# Nanobody design against a bacterial HMA domain-containing protein

Target, a bacterial HMA domain-containing protein: MKYKVNLSGLHCKGCRNLIKLSLEEADFANVQVNPEKKTAMFETDNKPEEIKKILDKVFKDLKGYGYSNIVNDE

Starting nanobody, numbered sequentially along the chain: QVQLVESGGGLVQPGGSLRLSCAASRSISGIHEVGWYRQAPGKERESVASHGILGRTRYADSVKGRFTISRDNAKNTVYLQMNSLKPEDTAVYYCTTLNYVTLETSWGQGTQVTVSS

Predicted structure:
Amino acid sequence: MKYKVNLSGLHCKGCRNLIKLSLEEADFANVQVNPEKKTAMFETDNKPEEIKKILDKVFKDLKGYGYSNIVNDE
Amino acid sequence: QVQLVESGGGLVQPGGSLRLSCAASRSISGIHEVGWYRQAPGKERESVASHGILGRTRYADSVKGRFTISRDNAKNTVYLQMNSLKPEDTAVYYCTTLNYVTLETSWGQGTQVTVSS
């Protein structure tokens, strides 16, 4: 299933790489970060409540970055 | 770039254990991923273990359950604990780092591990 989230805290060129690689470390697939739209898209077999738990852990370690609005992006 | 120096290699009998150390030239607390690669004679370099920014560890199937990567940020050191060693583990082992922001990588000179009866 494909999902999209809004991102906050993207203030640098390398921010895309940091977020992308961190989400890939969390086992999300086909991660795409759009720094202009401030969105990330990814694929996972996890349920939305599990996705929230995973993202909360990821962004807890990424000080100054945040996410919101997890939506299924069919 | 950070400079990396491996140590702790040597000759060990099959079934033995060895701990590799990798000293970094500057603080590794800001280094996102650390890892170990190895290269056996006549073979391509392969990933052995990695430790990411979130603390996720990953291992090659051939070493899973026998090797453990860890890091000690206070000592600027990355470790590879190798247990139940097999002759197939014989290789030069390299310490590596990856910066997620810049995509810059660093590699050590390598340390030889030989597992032989």
């Amino acid at each position: 299933m494909k999902y999209k989230v809004n991102l906050s805290g993207l203030h640098c060129k390398g921010c895309r790489n940091l977020i992308k690689l961190s989400l890939e470390e969390a086992d999300f697939a086909n991660v795409q970060v759009n720094p202009e739209k401030k969105t990330a898209m990814f694929e996972t077999d996890n349920k939305p409540e599990e996705i929230k738990k995973i993202l909360d852990k990821v962004f807890k370690d990424l000080k100054g970055y945040g996410y919101s609005n997890i939506v299924n992006d069919e | 770039q950070v400079q990396l120096v491996e140590s702790g290699g040597g000759l060990v009998q099959p079934g033995g254990s060895l701990r590799l150390s990798c000293a970094a030239s500057r603080s590794i607390s800001g280094i996102h991923e650390v890892g170990w690669y190895r290269q056996a004679p006549g073979k391509e370099r392969e990933s052995v273990a990695s430790h990411g920014i979130l603390g996720r560890t990953r291992y090659a199937d051939s070493v899973k359950g026998r090797f453990t990567i860890s890091r000690d940020n206070a000592k600027n050191t990355v470790y590879l604990q190798m247990n139940s060693l097999k002759p197939e583990d014989t290789a030069v082992y390299y310490c590596t780092t990856l910066n997620y922001v810049t995509l810059e990588t660093s590699w050590g000179q390598g340390t030889q591990v030989t597992v032989s009866s």

All structures and outcomes here were computed rather than measured, and real binding may differ.

## Trial 1: glycine 55 to serine, tyrosine 100 to phenylalanine

These binder changes appeared detrimental to predicted binding relative to the reference, the best design so far and initially the starting nanobody. In the reference, Gly55 in CDR2 grazed target Glu25. Tyr100 in CDR3 rested against Leu18 and Leu21 on a target helix and hydrogen-bonded to Glu25. Phenylalanine kept the ring but lacked the hydroxyl. The variant could not be placed confidently, and neither change could be singled out.

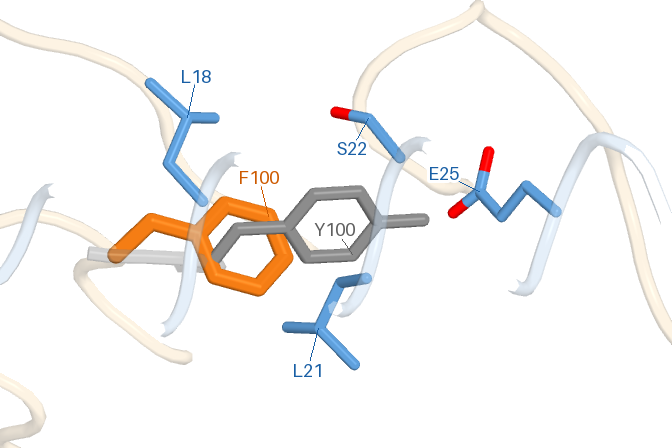
Tyrosine 100 to phenylalanine near target Leu18, Leu21 and Glu25, with the old side chain gray, the new one orange and target residues blue. Here and below, any dashes link polar atoms that lie close in one sampled model; the text counts only contacts that most of the models share.

## Trial 2: tyrosine 100 to isoleucine

The isoleucine variant was dropped, as it was predicted to bind worse. No reliable pose emerged. Isoleucine was hydrophobic enough for the target's leucines, but probably could not replace both a broad ring and a hydrogen bond to Glu25.

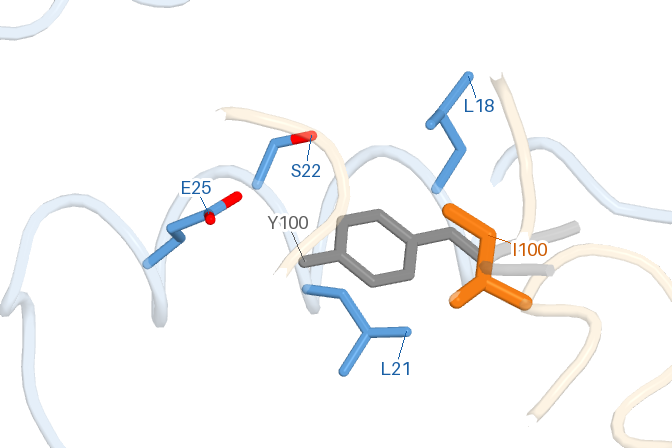
Tyrosine 100 to isoleucine near target Leu18, Leu21 and Glu25.

## Trial 3: leucine 54 to arginine, arginine 58 to histidine

Judged against the reference, this CDR2 pair conferred diminished predicted binding. Leu54 had nestled against target Glu25, Val58 and Asp61, and Arg58 had formed a salt bridge with Asp27 in a target loop. The variant's placement was uncertain. Burying a charge at 54, or putting a shorter, mostly neutral side chain at 58, could each have been costly.

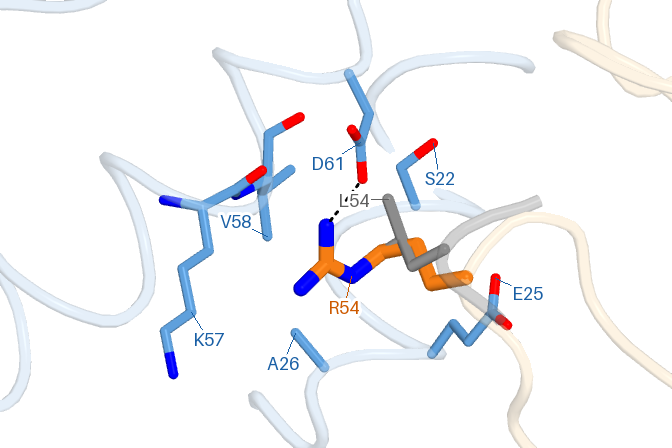
Leucine 54 to arginine near target Glu25, Val58 and Asp61.

## Trial 4: glycine 55 to arginine, leucine 103 to aspartate

These changes presumably made the binder inferior to the reference in modelled binding. The model found no convincing arrangement. Arginine added bulk beside target Glu25, while aspartate put a charge where Leu103 in CDR3 had leaned on target Asn17. Either might have been responsible.

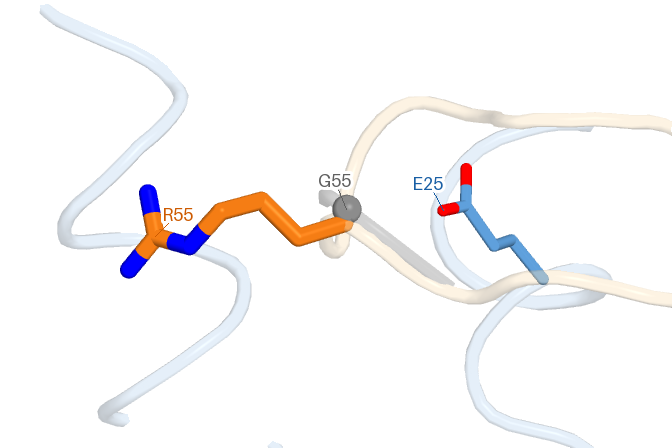
Glycine 55 to arginine near target Glu25, with the variant laid onto the earlier design's pose.

## Trial 5: glycine 55 to serine

Alone, this change also appeared detrimental to predicted binding. The pose was again unresolved, so serine sufficed for a loss like that in trial 1. Since glycine only brushed target Glu25, its value may have lain in backbone conformations that other residues adopt poorly.

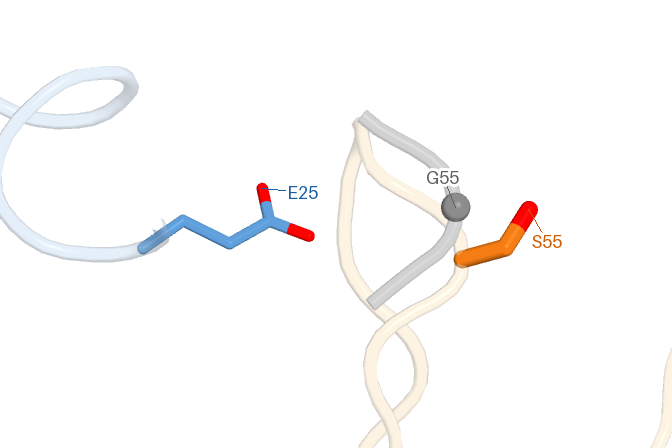
Glycine 55 to serine near target Glu25.

## Trial 6: threonine 57 to leucine

The leucine variant was a keeper, predicted to bind far better, and became the reference. Neither residue at this CDR2 position touched the target consistently. Elsewhere, Leu54 gained packing against target Ser22, and Tyr100 gained a backbone-to-backbone hydrogen bond with target Leu18, while the binder's His32 lost contact with Leu18. The benefit was probably indirect, perhaps through how CDR2 was seated.

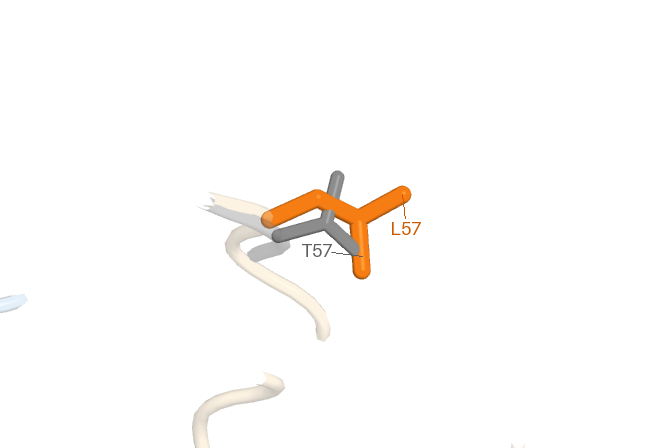
Threonine 57 to leucine, with no target residue close enough to be drawn.

## Trial 7: arginine 58 to phenylalanine, tyrosine 100 to arginine

Against the new reference, this pair conferred greatly diminished predicted binding. No dependable pose remained. Phenylalanine could not form a salt bridge with target Asp27, and arginine brought a charge toward target Leu18 and Leu21. Their separate costs were unclear.

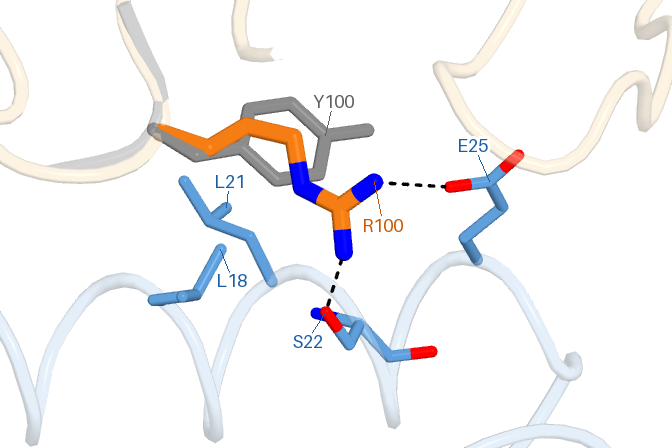
Tyrosine 100 to arginine near target Leu18, Leu21 and Glu25.

## Trial 8: tyrosine 100 to arginine

By itself, this change presumably left the binder far inferior to the reference in computed binding. Arginine could in principle have paired with target Glu25, yet the complex was poorly defined. A flexible, charged chain was probably a poor cover for the target's leucines. This alone could account for trial 7.

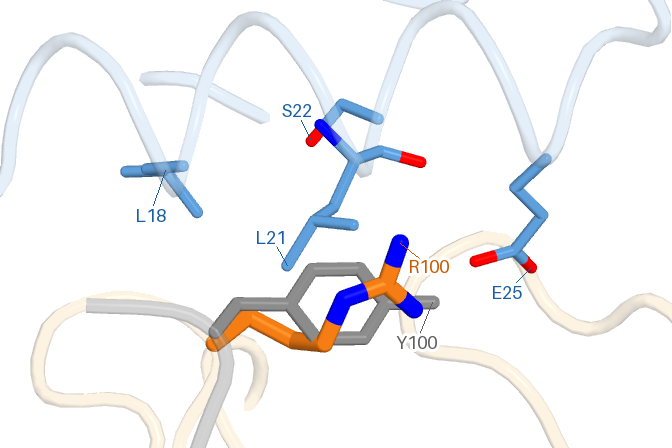
Tyrosine 100 to arginine beside target Leu18, Leu21, Ser22 and Glu25.

## Trial 9: isoleucine 31 to proline, leucine 54 to isoleucine

These changes appeared inconsequential for predicted binding and were not carried forward. Pro31 in CDR1 only skimmed target Leu18, as isoleucine had. Ile54 kept the backbone hydrogen bond and packing with target Glu25, but traded Ser22, Val58 and Asp61 for Ala26. A similarly sized aliphatic residue thus seemed tolerable, at least alongside Pro31.

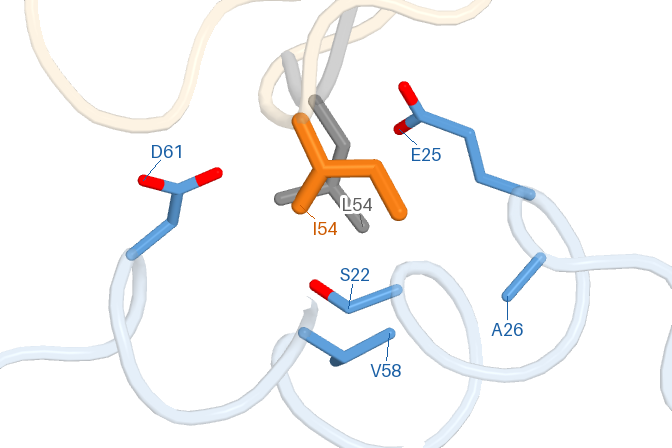
Leucine 54 to isoleucine near target Ser22, Glu25, Ala26, Val58 and Asp61.

## Trial 10: tyrosine 100 to methionine

The methionine variant was dropped, with much worse binding predicted. It had no trustworthy placement. Methionine could mould itself to the target's leucines, but lacked tyrosine's rigid ring and hydroxyl, suggesting again that hydrophobicity was not enough.

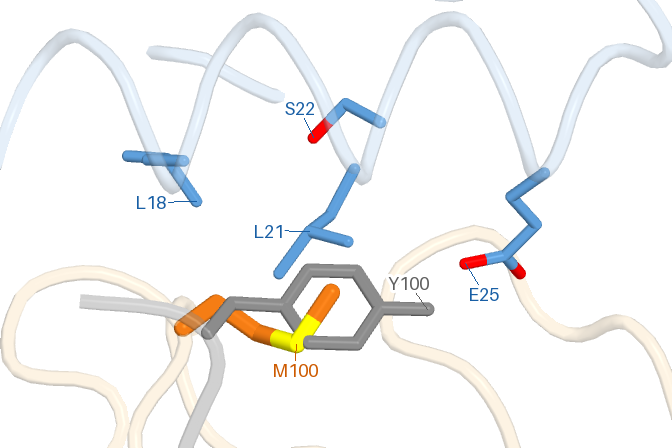
Tyrosine 100 to methionine near target Leu18, Leu21 and Glu25.

## Trial 11: arginine 56 to glutamate, tyrosine 100 to arginine

Compared with the reference, this pair conferred much weaker predicted binding. Arg56 in CDR2 had packed against and hydrogen-bonded to target Glu25, and formed a salt bridge with Asp27. The variant's pose was indeterminate. Glutamate would be expected to repel both acids, but Arg100 alone had already caused a large loss, obscuring any added cost.

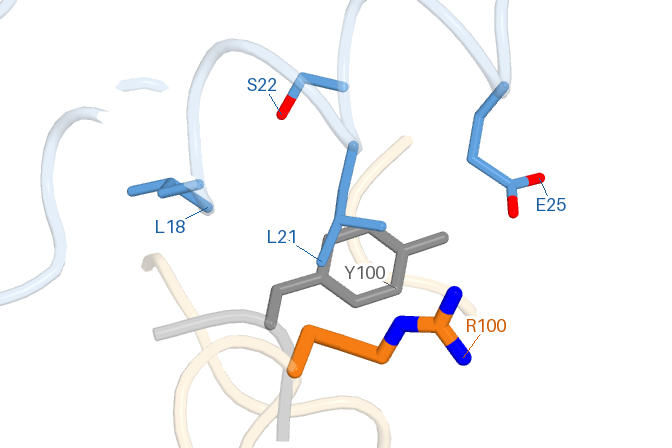
Tyrosine 100 to arginine alongside target Leu18, Leu21 and Glu25.

## Trial 12: isoleucine 53 to threonine, leucine 54 to phenylalanine

These changes presumably made the binder far inferior to the reference in predicted binding. Both original residues had hydrogen-bonded to target Glu25 through their backbones, and the variant could not be positioned reliably. Phenylalanine may have crowded the space beside target Ser22 and Val58, or polar threonine may have unsettled the loop.

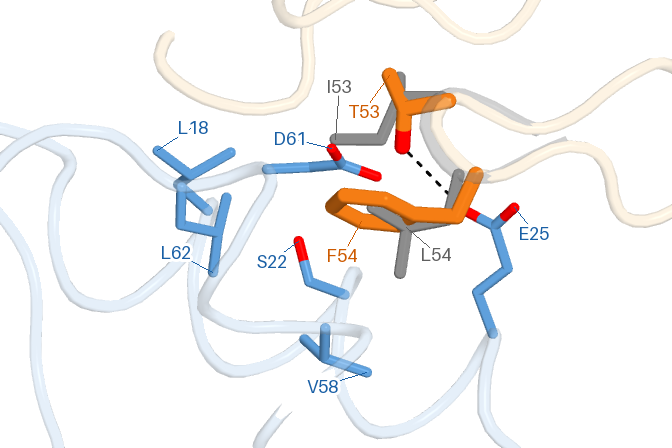
Isoleucine 53 to threonine and leucine 54 to phenylalanine near target Ser22, Glu25, Val58 and Asp61.

## Trial 13: isoleucine 53 to valine, leucine 54 to alanine

This pair appeared strongly detrimental to predicted binding. Both side chains shrank, and no clear pose survived. Alanine probably left Leu54's space against the target unfilled, although valine may also have contributed.

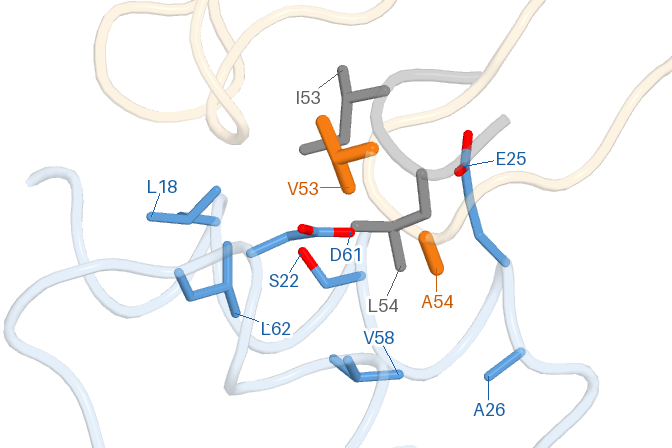
Isoleucine 53 to valine and leucine 54 to alanine near target Ser22, Glu25, Val58 and Asp61.

## Trial 14: isoleucine 31 to tyrosine, glutamate 33 to serine

This CDR1 variant was a keeper, predicted to bind better, and became the reference. Tyr31 packed against target Leu18, which isoleucine had scarcely reached. Glu33 had placed a negative charge near target Glu25, whereas neutral Ser33 made no persistent contact. Added packing, relieved repulsion or both could explain the gain.

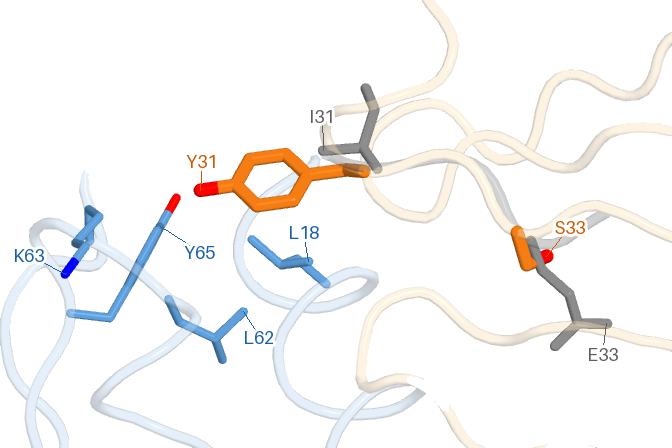
Isoleucine 31 to tyrosine and glutamate 33 to serine, with target Leu18, Leu62, Lys63 and Tyr65.

## Trial 15: tyrosine 100 to valine

Judged against the updated reference, valine conferred sharply diminished predicted binding. The pose became uncertain. Small and nonpolar, valine probably could neither span target Leu18 and Leu21 nor replace the hydrogen bond to Glu25.

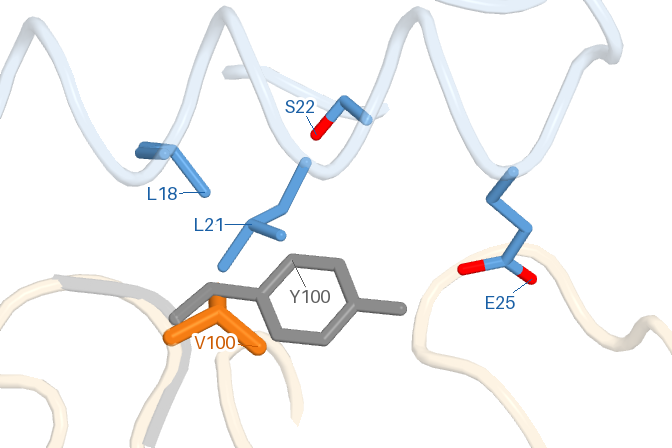
Tyrosine 100 to valine near target Leu18, Leu21 and Glu25.

## Trial 16: glycine 52 to methionine

This CDR2 change presumably made the binder far inferior to the reference in modelled binding. Methionine packed against target Glu25, which glycine had only grazed, so the contacts did not explain the loss. Its bulk may have disturbed the hydrogen bonding around Glu25.

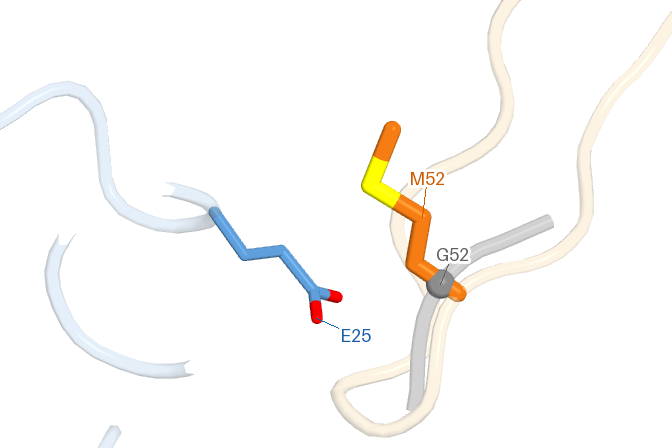
Glycine 52 to methionine near target Glu25.

## Trial 17: histidine 32 to tyrosine, arginine 56 to lysine

These changes appeared beneficial to predicted binding and were carried forward. Neither residue at CDR1 position 32 held a steady target contact. Lys56 preserved arginine's positive charge, its backbone hydrogen bond and packing with target Glu25, and its salt bridge with Asp27. The contacts did not account for the gain, and neither change was tested alone.

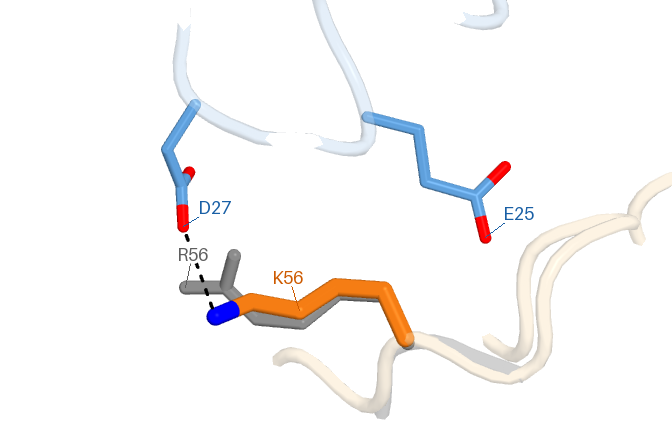
Arginine 56 to lysine near target Glu25 and Asp27.

## The best design and what the predictions favor

Trial 17 gave the best design overall: QVQLVESGGGLVQPGGSLRLSCAASRSISGYYSVGWYRQAPGKERESVASHGILGKLRYADSVKGRFTISRDNAKNTVYLQMNSLKPEDTAVYYCTTLNYVTLETSWGQGTQVTVSS

It carried Tyr31, Tyr32, Ser33, Lys56 and Leu57, had a confidently modelled interface, and was predicted to bind far better than the start.

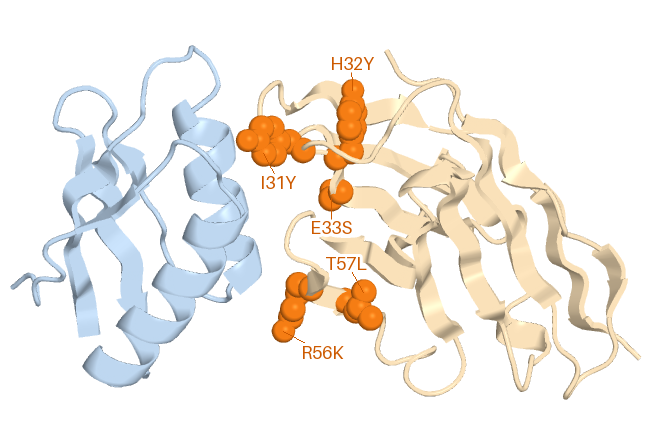
The final complex, with the target pale blue, the binder pale orange and side chains differing from the start as orange spheres.

The predictions favored a binder that covered the target's Leu18 and Leu21 and surrounded Glu25 with hydrogen bonds. Tyrosine at binder position 100 served both needs, and every variant replacing it fared worse. Tyr31, Val101 and Leu103 extended the packing across target Gly14, Asn17 and Leu18.

In CDR2, the backbones of residues 53 to 56 hydrogen-bonded to target Glu25. The favored loop had glycine at 52 and 55, a medium-sized aliphatic side chain at 54, positive charges at 56 and 58 facing target Asp27, and leucine at 57, apparently acting indirectly. The predictions argued against replacing Tyr100 or either glycine and, less conclusively, against resizing residue 54 or placing negative charge near target Glu25 and Asp27.